# Tuning a minibinder's side chains against a phage antirepressor domain

The target, a phage antirepressor N-terminal domain-containing protein from Gammaproteobacteria, presents nonpolar helical surfaces beside an extended stretch of backbone. A binder has to cover the greasy side chains while satisfying the polar groups it takes away from water.

Target sequence: MMTVPFHGDSLYVVNHNGEPYVPMKPIVEGVGLDWKTQYRKLKQRLNSCMVEMTIQLPGDTQRRPVICLALRKLAGWLQTISPNKVKLKIRDKVIQYQEEC

Starting 79-residue minibinder: ELKLTSKEVREILNEPENFVVILKDEERKALYFIWKVKGTDYYVVLIFYIETGELGWEVVSEKKLKRMIRKYKIILVLQ

Modelled complex:
Amino acid sequence: MMTVPFHGDSLYVVNHNGEPYVPMKPIVEGVGLDWKTQYRKLKQRLNSCMVEMTIQLPGDTQRRPVICLALRKLAGWLQTISPNKVKLKIRDKVIQYQEEC
Amino acid sequence: ELKLTSKEVREILNEPENFVVILKDEERKALYFIWKVKGTDYYVVLIFYIETGELGWEVVSEKKLKRMIRKYKIILVLQ
Repeated sequence: MMTVPFHGDSLYVVNHNGEPYVPMKPIVEGVGLDWKTQYRKLKQRLNSCMVEMTIQLPGDTQRRPVICLALRKLAGWLQTISPNKVKLKIRDKVIQYQEEC
Repeated sequence: ELKLTSKEVREILNEPENFVVILKDEERKALYFIWKVKGTDYYVVLIFYIETGELGWEVVSEKKLKRMIRKYKIILVLQ
């Protein structure tokens, strides 16, 4: 099993009802997108796979409400931000988007 | 080298327990989303190219993954 070293500036997967979730704002901003725009789209398409969790993110001095997406939907979300530009020029196949929870 | 079909890749990415880490390549402006291939020492890397929005994937060995983790910024890890 590969173990990733701890980094104080890193985000961690959070558990909700036995399922892993990811804080989405840092990921959305990390891919270069506006959080408010992407949050609206996430609510429209993946609302049933999202939870608001009160957690402390790296760099914060206190816990705050954070919007998290079920980890199993992350790859599908990536396809939604690159809908007509998903290409095979780097590798063979592209993951198909799933909206179902 | 491990060869995977698109169906196998989708199955790997849909199982959260396979997830390992997200890395950022600041030089190429790419994000690497990484899942383990169960029963092997290989990993699927989903590559998102920030400037173009293109999405690709490849399979890497554990040795290469260790080098990537040392080289690139860690964004998200499984704990």

All structures and binding outcomes here are computational predictions, and none has been measured. Each candidate is made from the baseline, the best design so far, and compared with it. Substitutions are always in the binder, and target residues are labelled as such.

## Candidate 1: L78Q

L78Q, in strand 5, scores far above the starting design and becomes the baseline. Glutamine keeps leucine's contact with target V13, while binder F33 gains target I27 and binder L76 loses target Y12. An amide may suit this position near the chain end if it is partly exposed to water, but the contacts do not explain so large a gain.

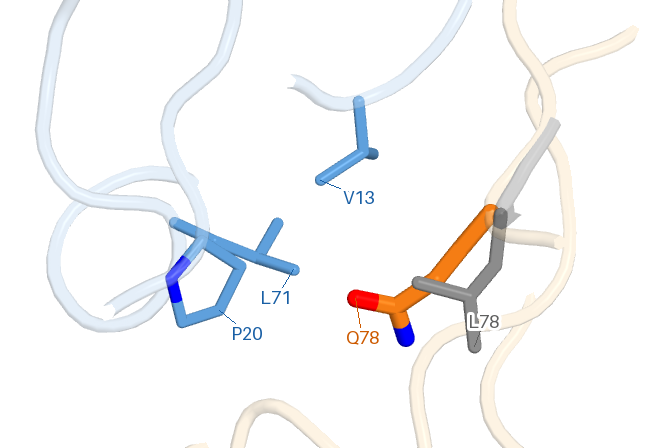
L78Q, with the old side chain in gray, the new one in orange and target V13, P20 and L71 in blue. Throughout, dashed lines are the polar contacts of just the one model drawn; the text follows the consensus of the predictions, so the two can differ.

## Candidate 2: I50Y/V77K

With I50Y/V77K, predicted binding is far weaker, and the complex cannot be modelled reliably. In the baseline, loop residue I50 touches target V31. V77, in strand 5, lies against target V4 and Y12 and forms backbone hydrogen bonds with target L11 and V13. Either the larger ring or the new charge could disrupt this packing.

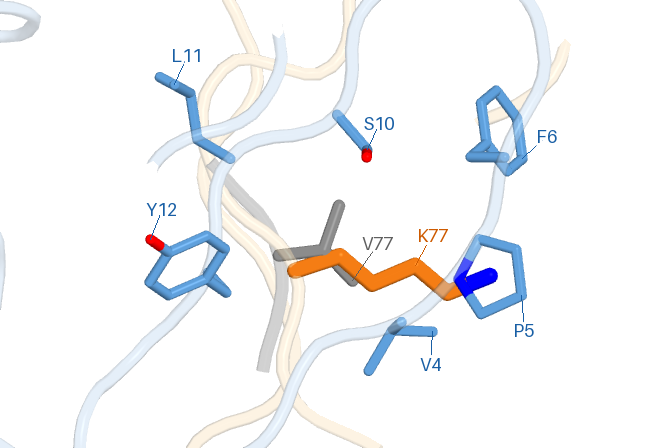
V77K beside target V4, S10, L11 and Y12.

## Candidate 3: F33Y/Q78L

F33Y/Q78L scores far below the baseline and yields no trustworthy bound structure. F33, in strand 2, normally sits among target I27, L74 and L78, where a hydroxyl could be costly to bury. However, Q78L also undoes the earlier gain, so tyrosine cannot take the blame alone.

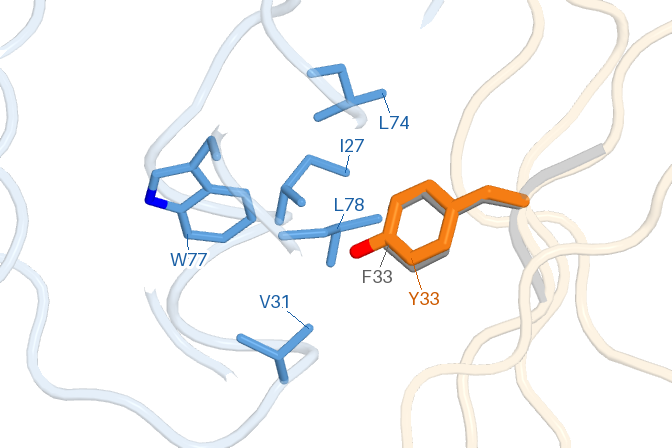
F33Y laid onto the baseline's pose, near target I27, L74, W77 and L78.

## Candidate 4: F48L

The modelled interaction gets much weaker with F48L, in strand 3. Phenylalanine spans target V31, L78 and I81, whereas leucine reaches only V31 and I81. The binder shifts, and its F33 loses target I27. With these neighbours, the smaller side chain seems to leave the nonpolar patch incompletely covered.

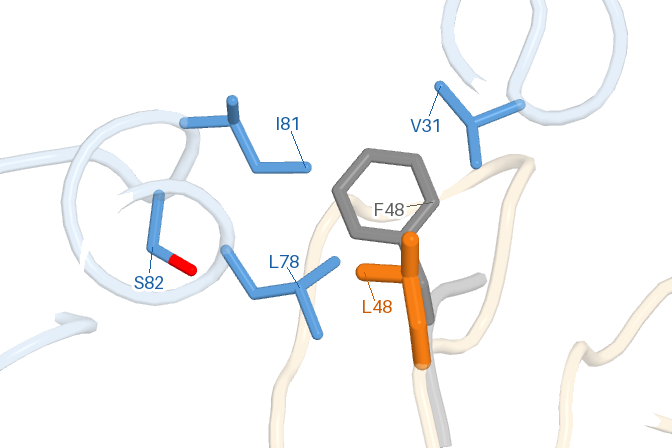
F48L with target V31, L78, I81 and S82.

## Candidate 5: I69E/Q79K

I69E/Q79K makes predicted binding much weaker. I69 in helix 2 had touched target M2, and the terminal Q79 had touched target Y12, but neither replacement holds a steady contact. Binder K66 also loses target M2, and binder V21 and V77 lose target V4. Added charge may loosen this largely nonpolar region, though the two effects cannot be separated.

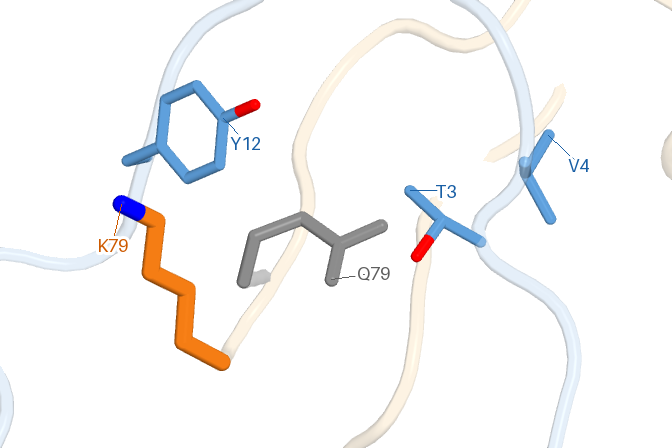
Q79K near target T3, V4 and Y12.

## Candidate 6: E11S

E11S, in helix 1, leaves predicted binding about the same and is not kept. Neither glutamate nor serine makes lasting contact with the target, which probably explains why removing the charge matters little.

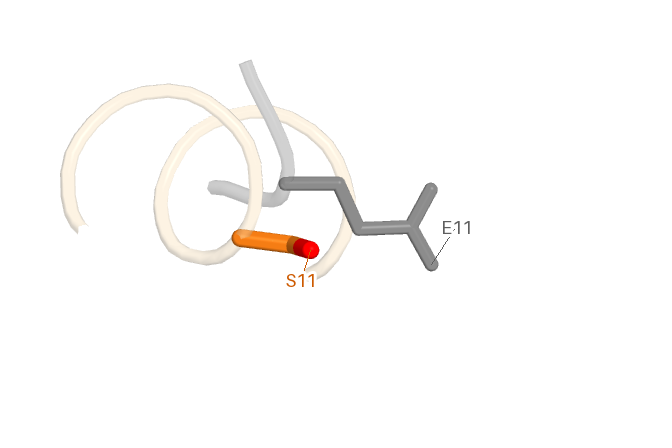
E11S, with no target residue close enough to draw.

## Candidate 7: V77Y

V77Y scores below the baseline. Tyrosine preserves valine's backbone hydrogen bonds and its contacts with target V4 and Y12, and adds packing against target S10 and L11. Next door, binder L76 trades target V13 for Y12. Valine's compact, branched shape may suit the paired strand better, even though the ring touches more of the target.

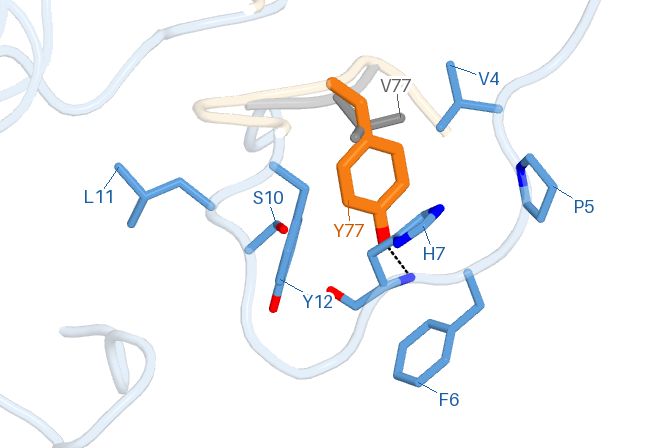
V77Y alongside target V4, S10, L11 and Y12.

## Candidate 8: L55D

Predicted binding is far weaker with L55D, in strand 4. Leucine rests against target L78 and Q79 and makes a backbone hydrogen bond to target S82. Aspartate also bonds to that serine but gives up the packing, and binder P16 loses target P20. A few new contacts elsewhere apparently cannot repay the cost of replacing nonpolar surface with a carboxylate.

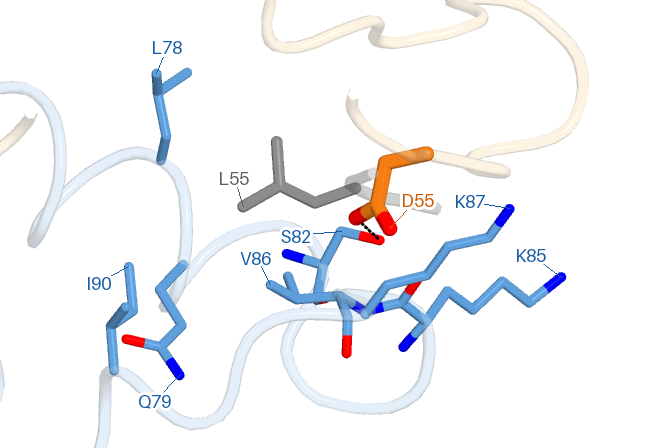
L55D near target L78, Q79 and S82.

## Candidate 9: L13T

With L13T, in helix 1, the modelled interaction gets stronger, and the substitution joins L78Q in the baseline. Leucine's contact with target A75 gives way to a hydrogen bond from threonine to target Y97, and binder E54 now meets target K87. The small polar side chain probably helps because it has a partner within reach.

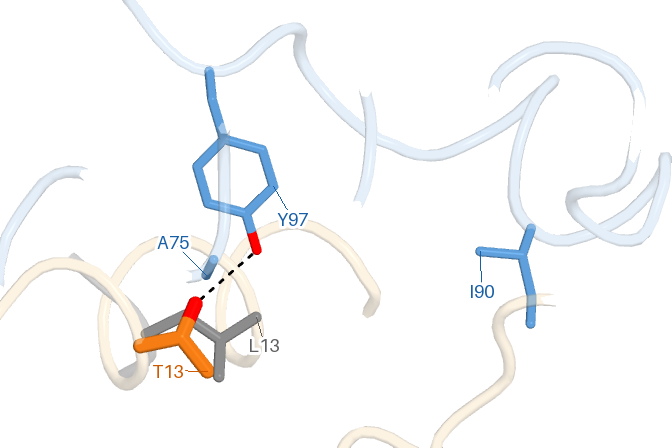
L13T with target A75, I90 and Y97.

## Candidate 10: F48L

On the baseline carrying T13, F48L again scores far below its parent. Leucine retains target V31 but loses target L78 and I81. Binder L31 and F33 also let go of target G30 and I27, respectively, suggesting that the disturbance spreads to the neighbouring strand.

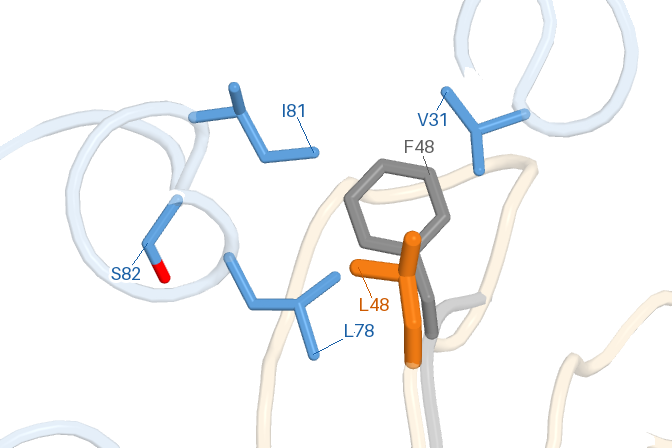
F48L beside target V31, L78, I81 and S82.

## Candidate 11: F33Y/L76R

F33Y/L76R greatly weakens predicted binding, leaving the binder's placement uncertain. L76, in strand 5, had nestled against target L11, V13 and V22, an unpromising setting for charged arginine. Tyrosine meanwhile adds polarity to the ring facing target I27, L74 and L78. Either change could be responsible.

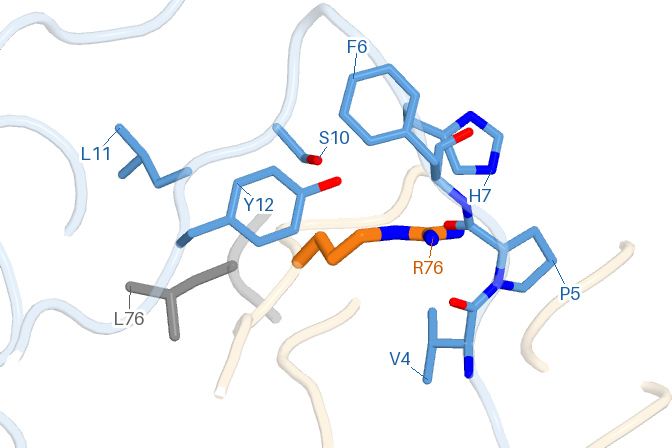
L76R superimposed on the baseline's pose, near target V4, S10, L11 and Y12.

## Candidate 12: L31Y/F33Y

The strand 2 pair L31Y/F33Y scores far below the baseline. Y31 keeps leucine's contacts with target G30 and V31 and adds a hydrogen bond to that glycine's backbone. Y33 holds target L74 and L78 but loses target I27. Crowding or a buried hydroxyl may outweigh the new bond, but neither tyrosine is tested alone.

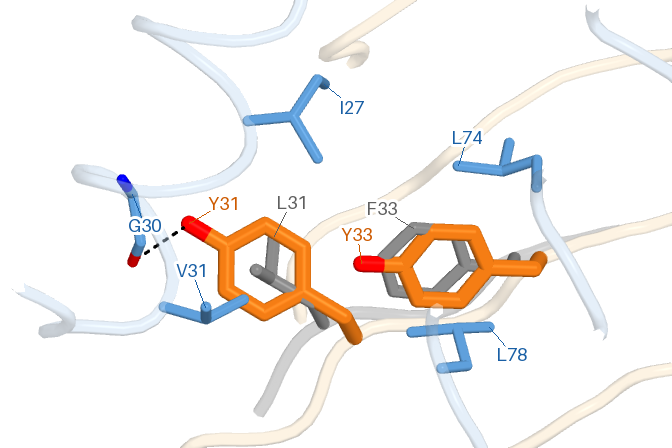
L31Y and F33Y with target I27, G30, V31, L74 and L78.

## Candidate 13: F33R

F33R makes the modelled interaction far weaker, and no dependable bound arrangement emerges. This single substitution isolates position 33. The likely problem is that a flexible, charged side chain replaces a flat hydrophobic ring among target I27, L74 and L78, none of which can offset the charge.

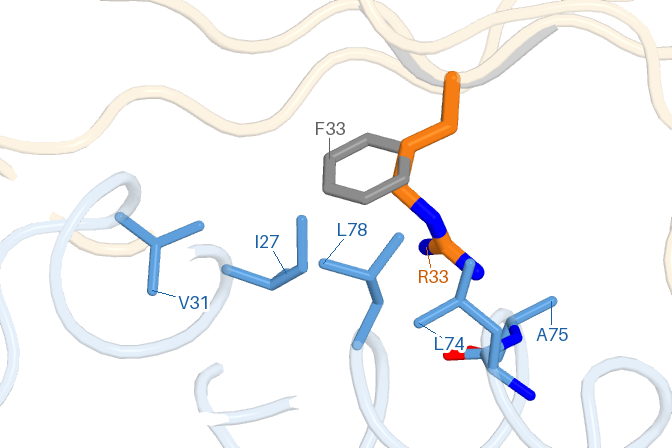
F33R overlaid on the baseline's pose, among target I27, V31, L74, A75 and L78.

## Candidate 14: L31I

L31I scores about level with the baseline, which stays in place. Isoleucine keeps target V31 but not G30, while binder F48 loses target L78 and binder E54 loses target K87. Position 31 appears to tolerate a differently branched nonpolar side chain despite these losses.

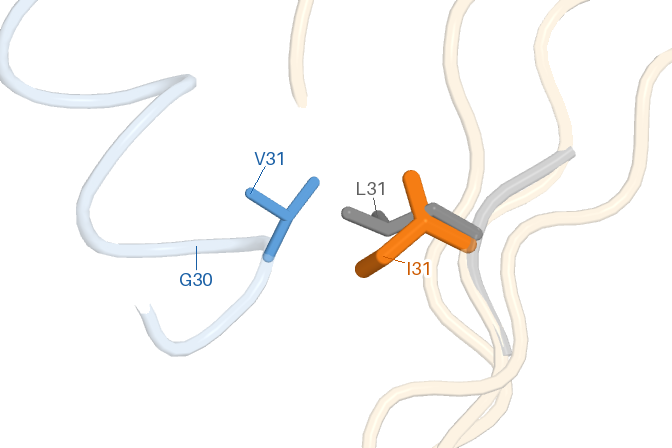
L31I next to target G30 and V31.

## Candidate 15: P16Y/F48L

For P16Y/F48L, predicted binding is much weaker. In its loop, Y16 keeps proline's contacts with target P20, L71 and R72 and adds target E19. L48 again misses target L78, and binder L31 and F33 lose target G30 and I27. F48L alone already causes a large drop, so tyrosine's own effect is unclear.

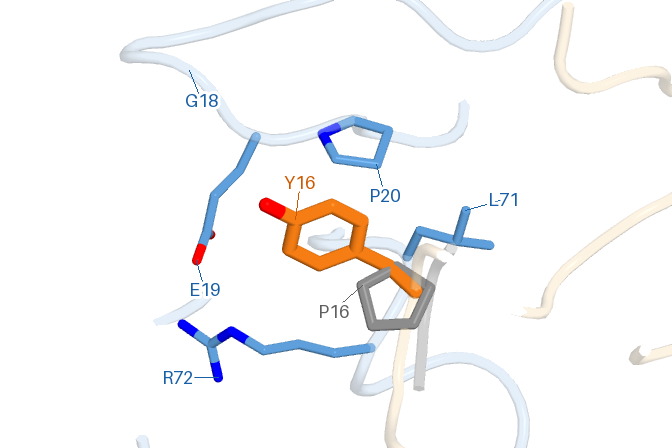
P16Y near target E19, P20, L71 and R72.

## Candidate 16: L31A/F48L

L31A/F48L scores above the baseline, and both substitutions are kept. Alanine retains target V31 but loses G30, while L48 gives up target V31 and holds target L78 and I81. Binder F19 gains target L74, binder I22 reaches target I27, and binder K24 hydrogen-bonds to the backbone of target V31. Some contacts disappear, including binder F33's with target I27 and binder G53's hydrogen bond to target S82.

Since F48L alone scores far below this same baseline, adding L31A reverses its outcome. The shorter side chain may let the sheet settle so that leucine reaches target L78. Whether L31A would help alone is untested.

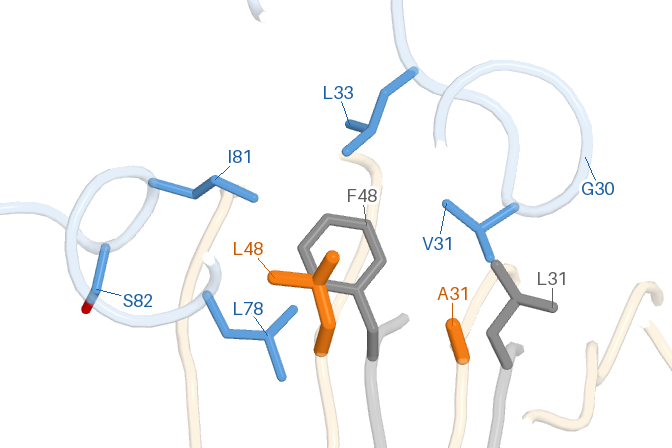
L31A and F48L with target G30, V31, L78 and I81.

## The resulting design

The best design overall is candidate 16, which carries L13T/L31A/F48L/L78Q. It scores far above the start, and its interface is predicted with confidence.

Final sequence: ELKLTSKEVREITNEPENFVVILKDEERKAAYFIWKVKGTDYYVVLILYIETGELGWEVVSEKKLKRMIRKYKIILVQQ

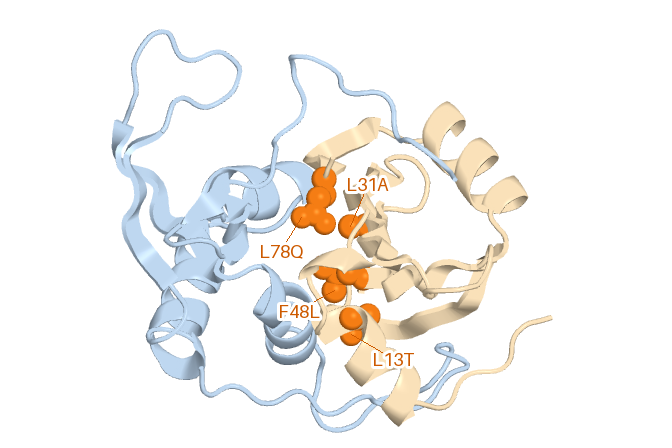
The final complex, with the target in pale blue, the binder in pale orange and side chains that differ from the start as orange spheres.

## What this target wants from a binder

The predictions favor a hydrophobic sheet face against the target helix bearing L74, L78 and I81, with phenylalanine at binder position 33 and leucine at 55. Binder positions 31 and 48 are best chosen together: leucine or isoleucine at 31 works with F48, whereas L48 is favored only alongside A31 among the combinations tried.

Along strand 5, the models favor backbone pairing with target L11, supported by aliphatic side chains at binder positions 76 and 77, while binder I69 covers target M2 and V4. Neutral polar residues suit two binder sites: threonine at 13, which bonds to target Y97, and glutamine at 78.

The predictions argue against arginine at binder position 33, aspartate at 55 and tyrosine at 77. Tyrosine at 33 and charges at 69, 76, 77 or 79 also deserve caution, although they appear only in paired substitutions.